# Designing a minibinder for a Chloroflexota response regulator

The target is a response regulator transcription factor from a Chloroflexota bacterium, and the sequence used here may be just one domain of the protein.

Target sequence: MEPVTVLIVDDCPAARDGIRSILKTHADIRVVGEAEDALSGLEQALRLKPRIVLMDFQMPGTDVAEATRLVKESSPGTKVLGMLVHSAHIAPALAAGADGYLMKDAGRRELCRKILETAGGF

Starting binder, 93 residues: MSLLELIEEIAEEIVESFAERLGDEELAEEFKEKFEEFFEEQGEEFADKIEAEFEEENFTEEQKLALIKYEVWRIVFVFYEDFLEELKKEKKQ

Predicted complex (target, then binder):
Amino acid sequence: MEPVTVLIVDDCPAARDGIRSILKTHADIRVVGEAEDALSGLEQALRLKPRIVLMDFQMPGTDVAEATRLVKESSPGTKVLGMLVHSAHIAPALAAGADGYLMKDAGRRELCRKILETAGGF
Amino acid sequence: MSLLELIEEIAEEIVESFAERLGDEELAEEFKEKFEEFFEEQGEEFADKIEAEFEEENFTEEQKLALIKYEVWRIVFVFYEDFLEELKKEKKQ
Repeated sequence: MEPVTVLIVDDCPAARDGIRSILKTHADIRVVGEAEDALSGLEQALRLKPRIVLMDFQMPGTDVAEATRLVKESSPGTKVLGMLVHSAHIAPALAAGADGYLMKDAGRRELCRKILETAGGF
Repeated sequence: MSLLELIEEIAEEIVESFAERLGDEELAEEFKEKFEEFFEEQGEEFADKIEAEFEEENFTEEQKLALIKYEVWRIVFVFYEDFLEELKKEKKQ
């Protein structure tokens, strides 16, 4: 089975490093890129066409909702999994076109499970 | 160096990074002080949870460090978001 390809979009280097390292412990998942803001994330999503974009919806100074919308329009095989802090952000993330969400306080097993679940639920 | 001491060193670095995002020296100091109090109360339990993860899986030393960084970032991030929410409540009062 081919691994699920993941692009990580988060402005925090420690978050990207940690997420990348955790995902690399799973043979079913492959990180193919990282971006530090929504624009770079959009550009890489269109170029790399990953199965999953992990999109941090809490990034300051960037239009994450618009980037999500554009990813969904321009790379329809790509799923966007929103990384959220507060449940009040769920509805806005889904309205922007996210295919699912994960709370950022989730542990490593839930992170990996949600990625695989979202990728499998075309 | 104990796991708790390593976690503390990593946390200080990440906490400083978040404190800088506040853009206000007084708020940054308040955030750091409140996190220190939080970690005094919760740090040993947090370290124990991480150590339990190491016992469940065959992690390399590089992977252990990555897990520690991820988990510390996660707890600092949640604390930071809670801090911001408390500031909003104080402003309304």

The target's site comprises a helix running through P13 to T25, the adjoining loop at D11 and C12, another loop at V85, and a stretch from K104 to L111 that includes the arginines R108 and R109. The binder lays its helix 3 across this surface, with helices 1 and 2 at the margins.

All structures and binding effects here are computed predictions, and none is an experimental finding. Each variant is made from, and compared with, the best design so far, called the baseline. Mutations always refer to the binder.

## The rim near target D11

The model suggests that R21S with E56N leaves affinity far lower than before. In the baseline, binder R21 on helix 1 forms a salt bridge with target D11, and binder E56 on helix 2 forms one with target R109. Both replacements are short and neutral, so losing charge pairing on both flanks may explain why no reliable pose emerges. Neither mutation is kept.

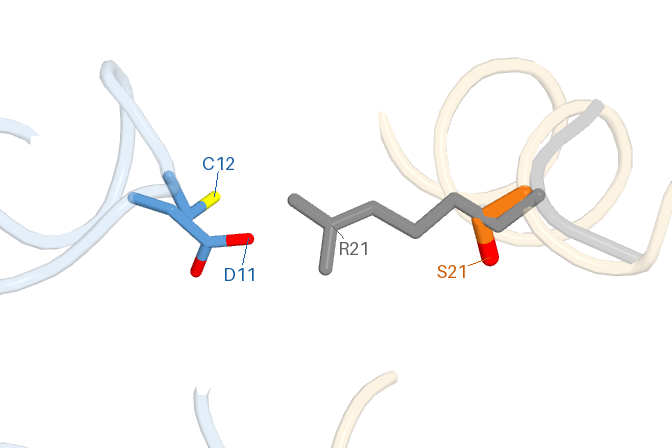
R21S, overlaid on the baseline pose near target D11 and C12, with the old side chain gray, the new one orange and target residues blue. Each close-up shows one of several predicted models, with close polar atoms joined by dashes; a bond that most other predictions lack is treated as absent in the text.

Combining I14V, R21F, F77M and V78E is expected to weaken the complex greatly. Binder I14 rests against target A14, F77 against target V85 and K104, and V78 grazes target D105. The variant trims the first contact, removes the ring from the second, brings an acid near an acid and gives up the bridge to target D11. Any of these could contribute, and the model cannot place the binder with confidence.

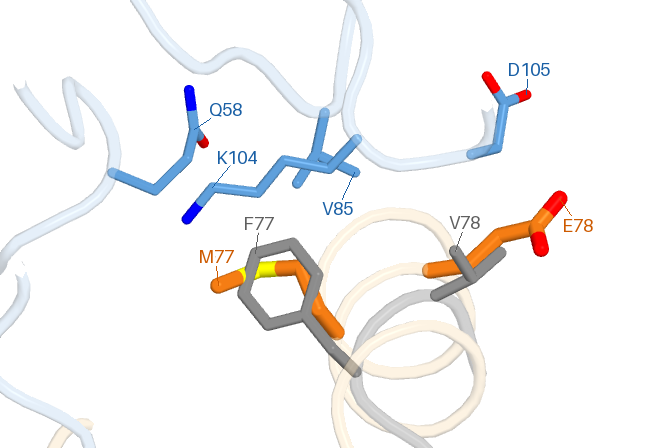
F77M and V78E with target Q58, V85, K104 and D105.

The set R21P, E53R, Q63E and L67K is flagged for a large predicted affinity loss. Proline tends to disrupt a helix. Binder E53 and L67 both meet target R108, so making them positive invites repulsion, while Q63E puts a charge where the binder lies against target T25. No dependable pose is found to separate these effects, and the baseline stands.

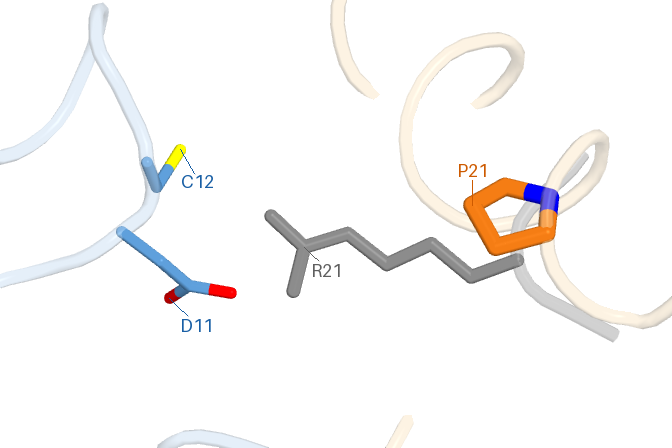
R21P, overlaid on the baseline pose near target D11 and C12.

## The central pocket and the arginine pair

With F59Q and Y70Q, predicted engagement with the target fades sharply. Binder F59, in a loop, only brushes target R108, but Y70 on helix 3 nestles among target G18, I19, I22 and L111. A polar glutamine is a poor substitute for a ring in this hydrophobic pocket. That is the likelier reason the binder finds no settled position, although the two mutations are not tested apart.

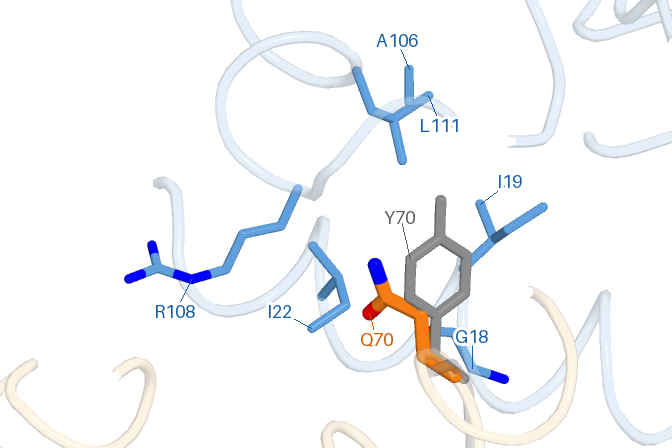
Y70Q, overlaid on the baseline pose among target G18, I19, I22, A106, R108 and L111.

The model suggests that F18Y with E57D raises affinity substantially. Binder F18 on helix 1 has no lasting contact with the target, whereas the tyrosine packs against target C12. On helix 2, E57 pairs only with target R108, but the shorter aspartate bridges R108 and R109, apparently holding its charge where both can reach it. Either change could supply the gain, and both enter the baseline.

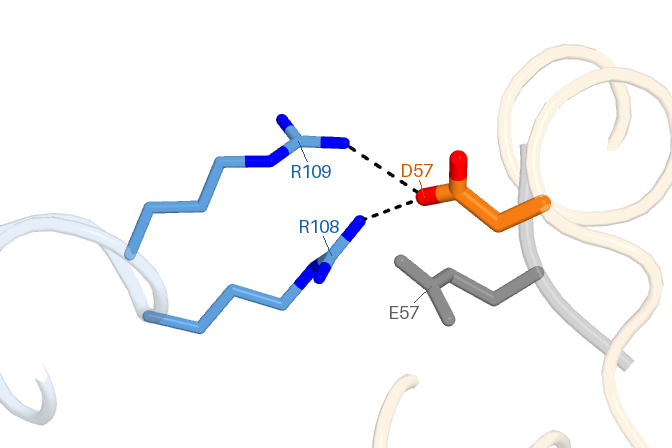
E57D with target R108 and R109.

Together, F59Y, L67P, K69E and E81Q are expected to loosen the complex severely. Proline probably distorts helix 3 just where L67 meets target I22 and R108, and K69E turns a salt bridge with target D17 into a meeting of like charges. The changes beside target R108 (F59Y) and V85 (E81Q) look milder, but without a credible pose their effects are unknown. The variant is dropped.

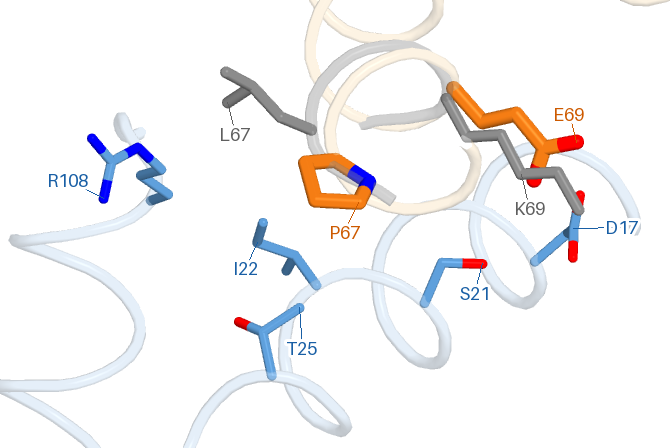
L67P and K69E, overlaid on the baseline pose near target D17, S21, I22, T25 and R108.

For L27I with W73F, the prediction is a large drop in affinity. Binder position 27 makes no persistent target contact with either side chain. W73 on helix 3 spans target A14, A15, I19 and K104, while the smaller phenylalanine retains only A15 and K104. The lost coverage is the natural explanation, though L27I could affect the binder's own packing. The baseline keeps its tryptophan.

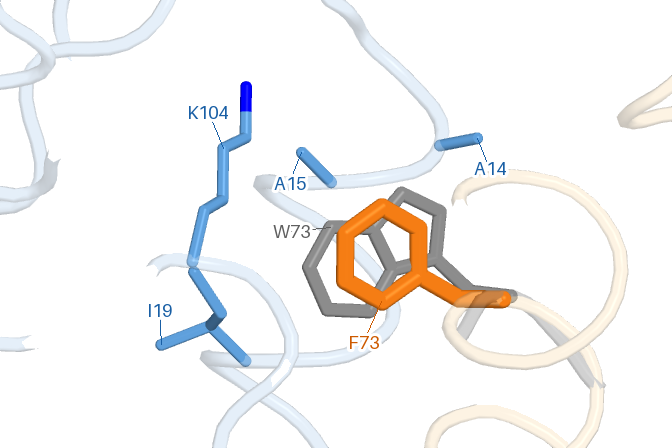
W73F with target A14, A15, I19 and K104.

The E53D and D57Y variant's hold on the target is predicted to weaken markedly. Tyrosine removes the charge that pairs binder D57 with target R108 and R109, and shortening E53 may pull the other acid away from R108. The pose becomes uncertain and the variant is set aside, which is consistent with these arginines needing well-placed acidic partners.

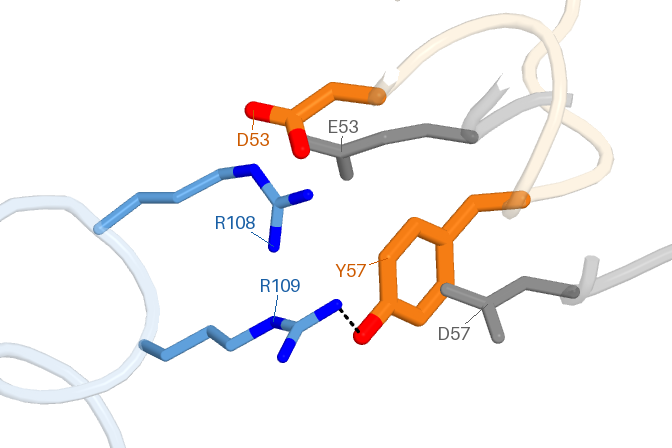
D57Y and E53D with target R108 and R109.

## Helix 1, the pocket and the outer surface

The model suggests that I14S, R21L, K69R and Y70F together leave affinity higher than before. Binder S14 only skims target A14, and L21 trades the salt bridge with target D11 for nonpolar contact with C12. Binder R69 keeps the bridge to target D17 and adds packing against target S21. F70 still fills the pocket but loses the tyrosine's hydrogen bond to the backbone of target A106, and binder R74 loses contact with target G107.

All four mutations are carried forward, with no way to apportion the credit. Evidently the D11 bridge and the tyrosine hydroxyl are dispensable in this setting, so loss of that bridge is at most a partial explanation for the earlier variants at position 21.

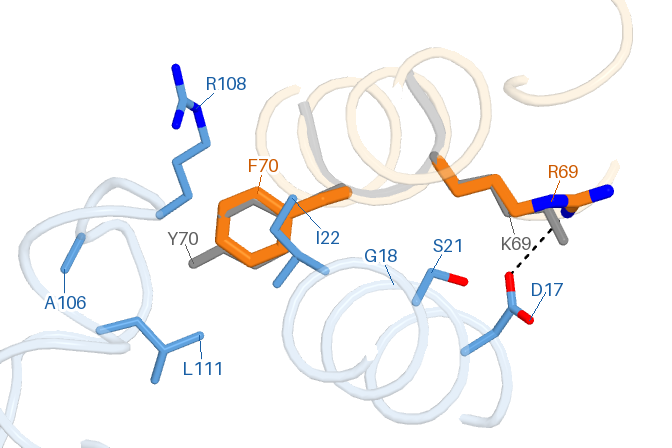
Y70F and K69R with target D17, G18, S21, I22, A106, R108 and L111.

Introducing S17E, E53R, F59W and F70L is expected to destabilize the complex greatly. E53R again sets a positive charge against target R108, and leucine offers the pocket less surface than the F70 ring. The other mutations add bulk where binder S17 lightly meets target C12 to A14 and where F59 skirts R108. The model offers no trustworthy arrangement, so these explanations remain tentative and nothing is retained.

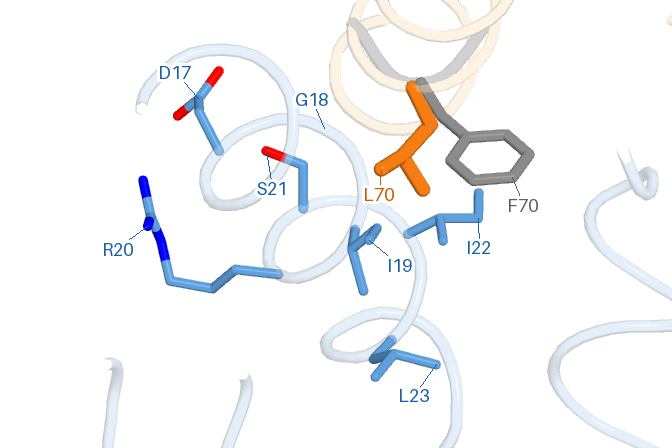
F70L, overlaid on the baseline pose beside target residues D17 through L23.

S17D with F54A brings a predicted affinity gain. In place of serine's glancing contact, binder D17 packs against target P13 and A14 and hydrogen-bonds to the A14 backbone. Aspartate suits the start of a helix, where backbone NH groups lack partners.

Binder position 54 has no stable target contact before or after, but shrinking it may let the binder resettle. Binder F59 now lies against target R108 and A66 against target I22, while L67 leaves R108. Both mutations join the baseline, their separate contributions unresolved.

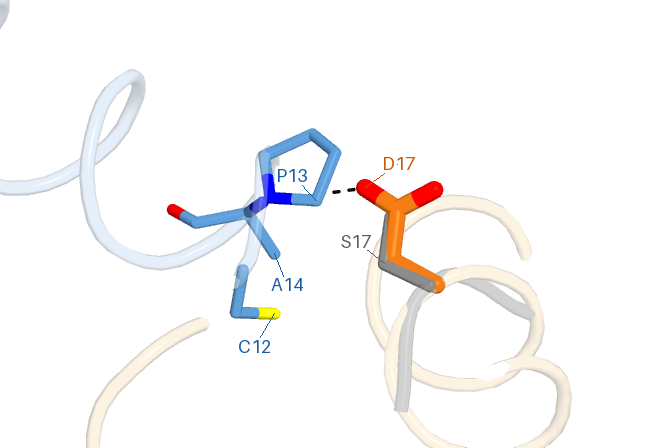
S17D with target C12, P13 and A14.

With L6R and E41K, predicted engagement stays roughly steady. These positions, on binder helices 1 and 2, make no sustained target contact in either form, so the new positive charges probably lie too far away to matter. Binder A66 loses its contact with target I22 at no evident cost. The baseline is unchanged.

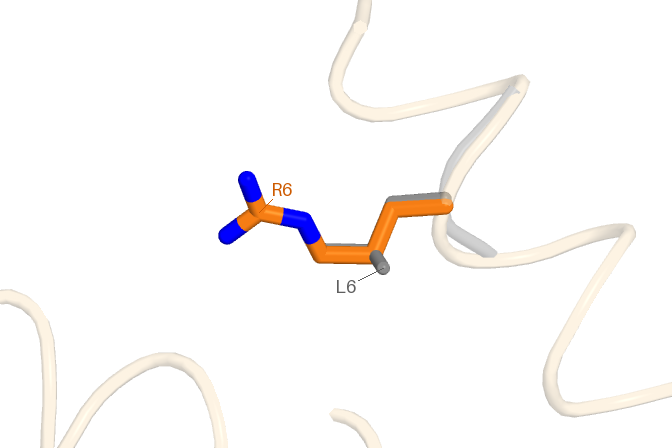
L6R, with no target residue close enough to be drawn.

## The V85 edge and the rest of helix 3

The model suggests that D17V, F59Q, F77N and E81Y leave affinity far below the baseline. Valine's side chain cannot hydrogen-bond to target A14 as binder D17 does. Polar residues replace the rings that cover target R108 (F59) and target V85, K104 and D105 (F77), and E81Y adds bulk beside V85. No clear pose results, so the loss cannot be assigned to one site.

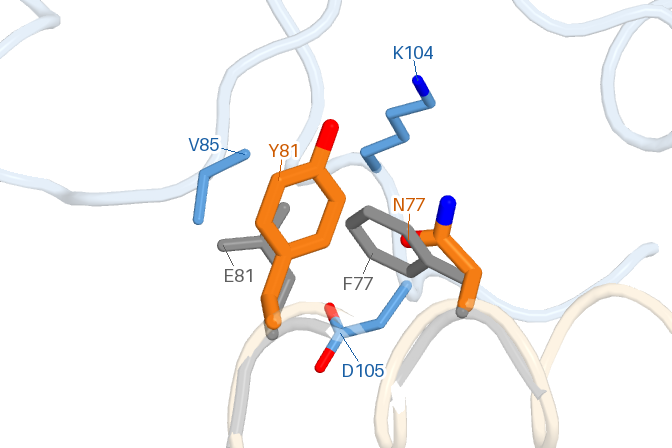
E81Y and F77N, overlaid on the baseline pose near target V85, K104 and D105.

E9K with E37K is expected to leave the complex about as stable as before. Neither binder position engages the target consistently, which probably explains why both charge reversals are tolerated. Binder R74 picks up packing against target A106, but there is no overall advantage and the mutations are not adopted.

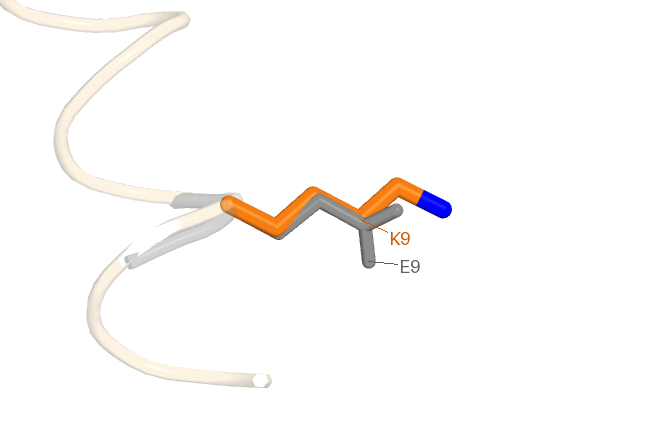
E9K, with no target residue near enough to be shown.

The combination D57G, F70I, F77Y and E81D carries a large predicted loss of affinity. Glycine removes the acid facing target R108 and R109 and favors a helix poorly. Isoleucine replaces the flat pocket ring with a branched chain, while F77Y adds a hydroxyl and E81D shortens a side chain near target V85. The first two seem the likeliest causes, but the binder's placement is too uncertain to tell.

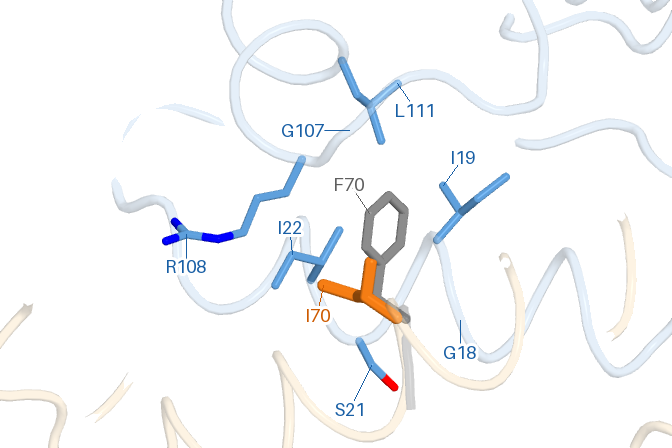
F70I, overlaid on the baseline pose among target G18, I19, S21, I22, G107, R108 and L111.

The E16Q and E81V variant's predicted engagement remains about level. Binder position 16 has no regular target contact, and V81 rests on target V85 as the glutamate does, suggesting that this contact needs no charge. Elsewhere, binder E53 gains packing with target R108 and R74 with target A106, while A66 parts from target I22. The baseline stays in place.

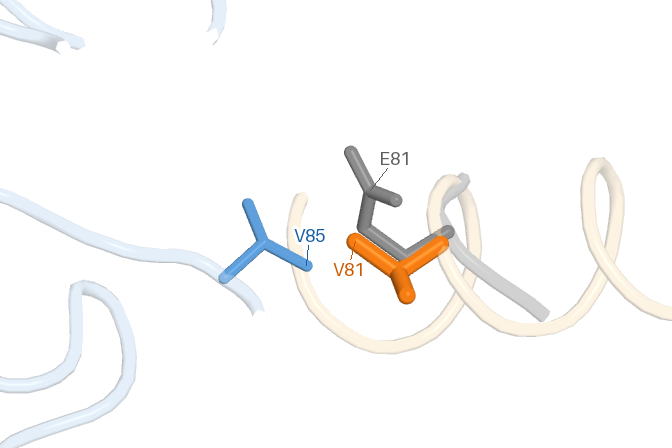
E81V with target V85.

The model suggests that W73M with Y80F lowers affinity. Methionine keeps contact with target A15 and reaches G18, but gives up A14, I19 and K104. Binder position 80 forms no lasting target contact either way. New packing of binder Y18, E53 and R74 against target A14, R108 and A106, respectively, does not compensate. As with W73F, reduced coverage is the probable cause, and the variant is not kept.

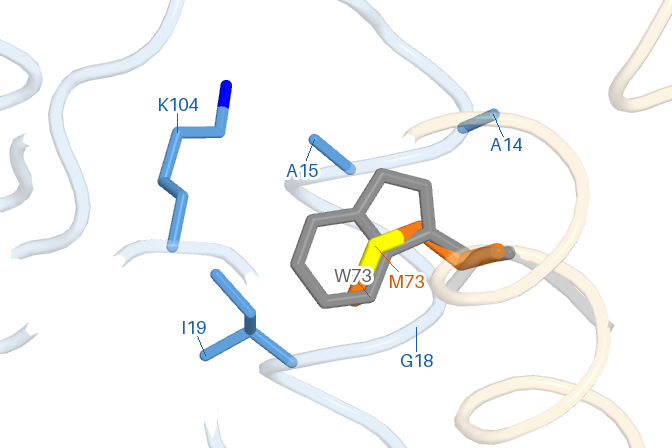
W73M with target A14, A15, G18, I19 and K104.

## What the target asks of a binder

The best design overall carries I14S, S17D, F18Y, R21L, F54A, E57D, K69R and Y70F. It is predicted to bind far better than the starting design, with a confidently modelled interface.

Final sequence: MSLLELIEEIAEESVEDYAELLGDEELAEEFKEKFEEFFEEQGEEFADKIEAEAEEDNFTEEQKLALIRFEVWRIVFVFYEDFLEELKKEKKQ

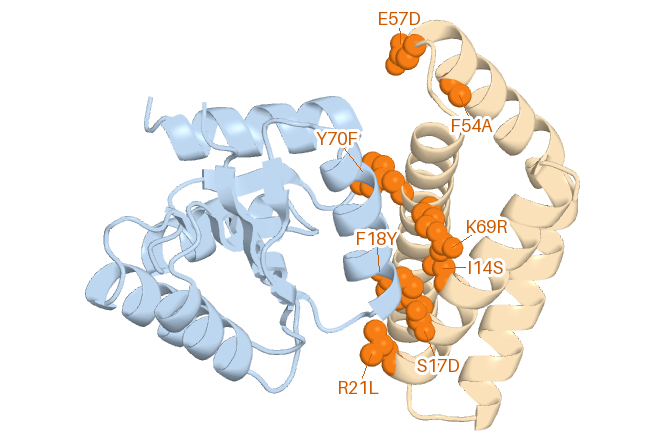
The final complex, with the target pale blue, the binder pale orange and side chains that differ from the start as orange spheres.

The predictions favor an aromatic core on binder helix 3: phenylalanine or tyrosine at 70 in the pocket lined by target G18, I19, I22 and L111, tryptophan at 73 across target A14, A15, I19 and K104, and phenylalanine at 77 against target V85. Binder R74, never varied, hydrogen-bonds to the backbone of target D105 and A106.

Around this core, they favor complementary charges, with binder E53 and D57 facing the target's R108 and R109 and a basic residue at 69 facing target D17. Binder F59 also covers R108. On helix 1, the preferred design has aspartate at 17 for the target A14 backbone, and tyrosine at 18 and leucine at 21 against target C12. Position 81 accepts glutamate or valine, and the charge changes tried away from the interface make little difference.

The predictions disfavor smaller or nonaromatic replacements for the core rings, proline within the helices, loss of the acids on helix 2, and like charges opposite target R108 or D17. Because every variant combines mutations, these preferences are inferred from patterns across variants and remain unproven for any single residue.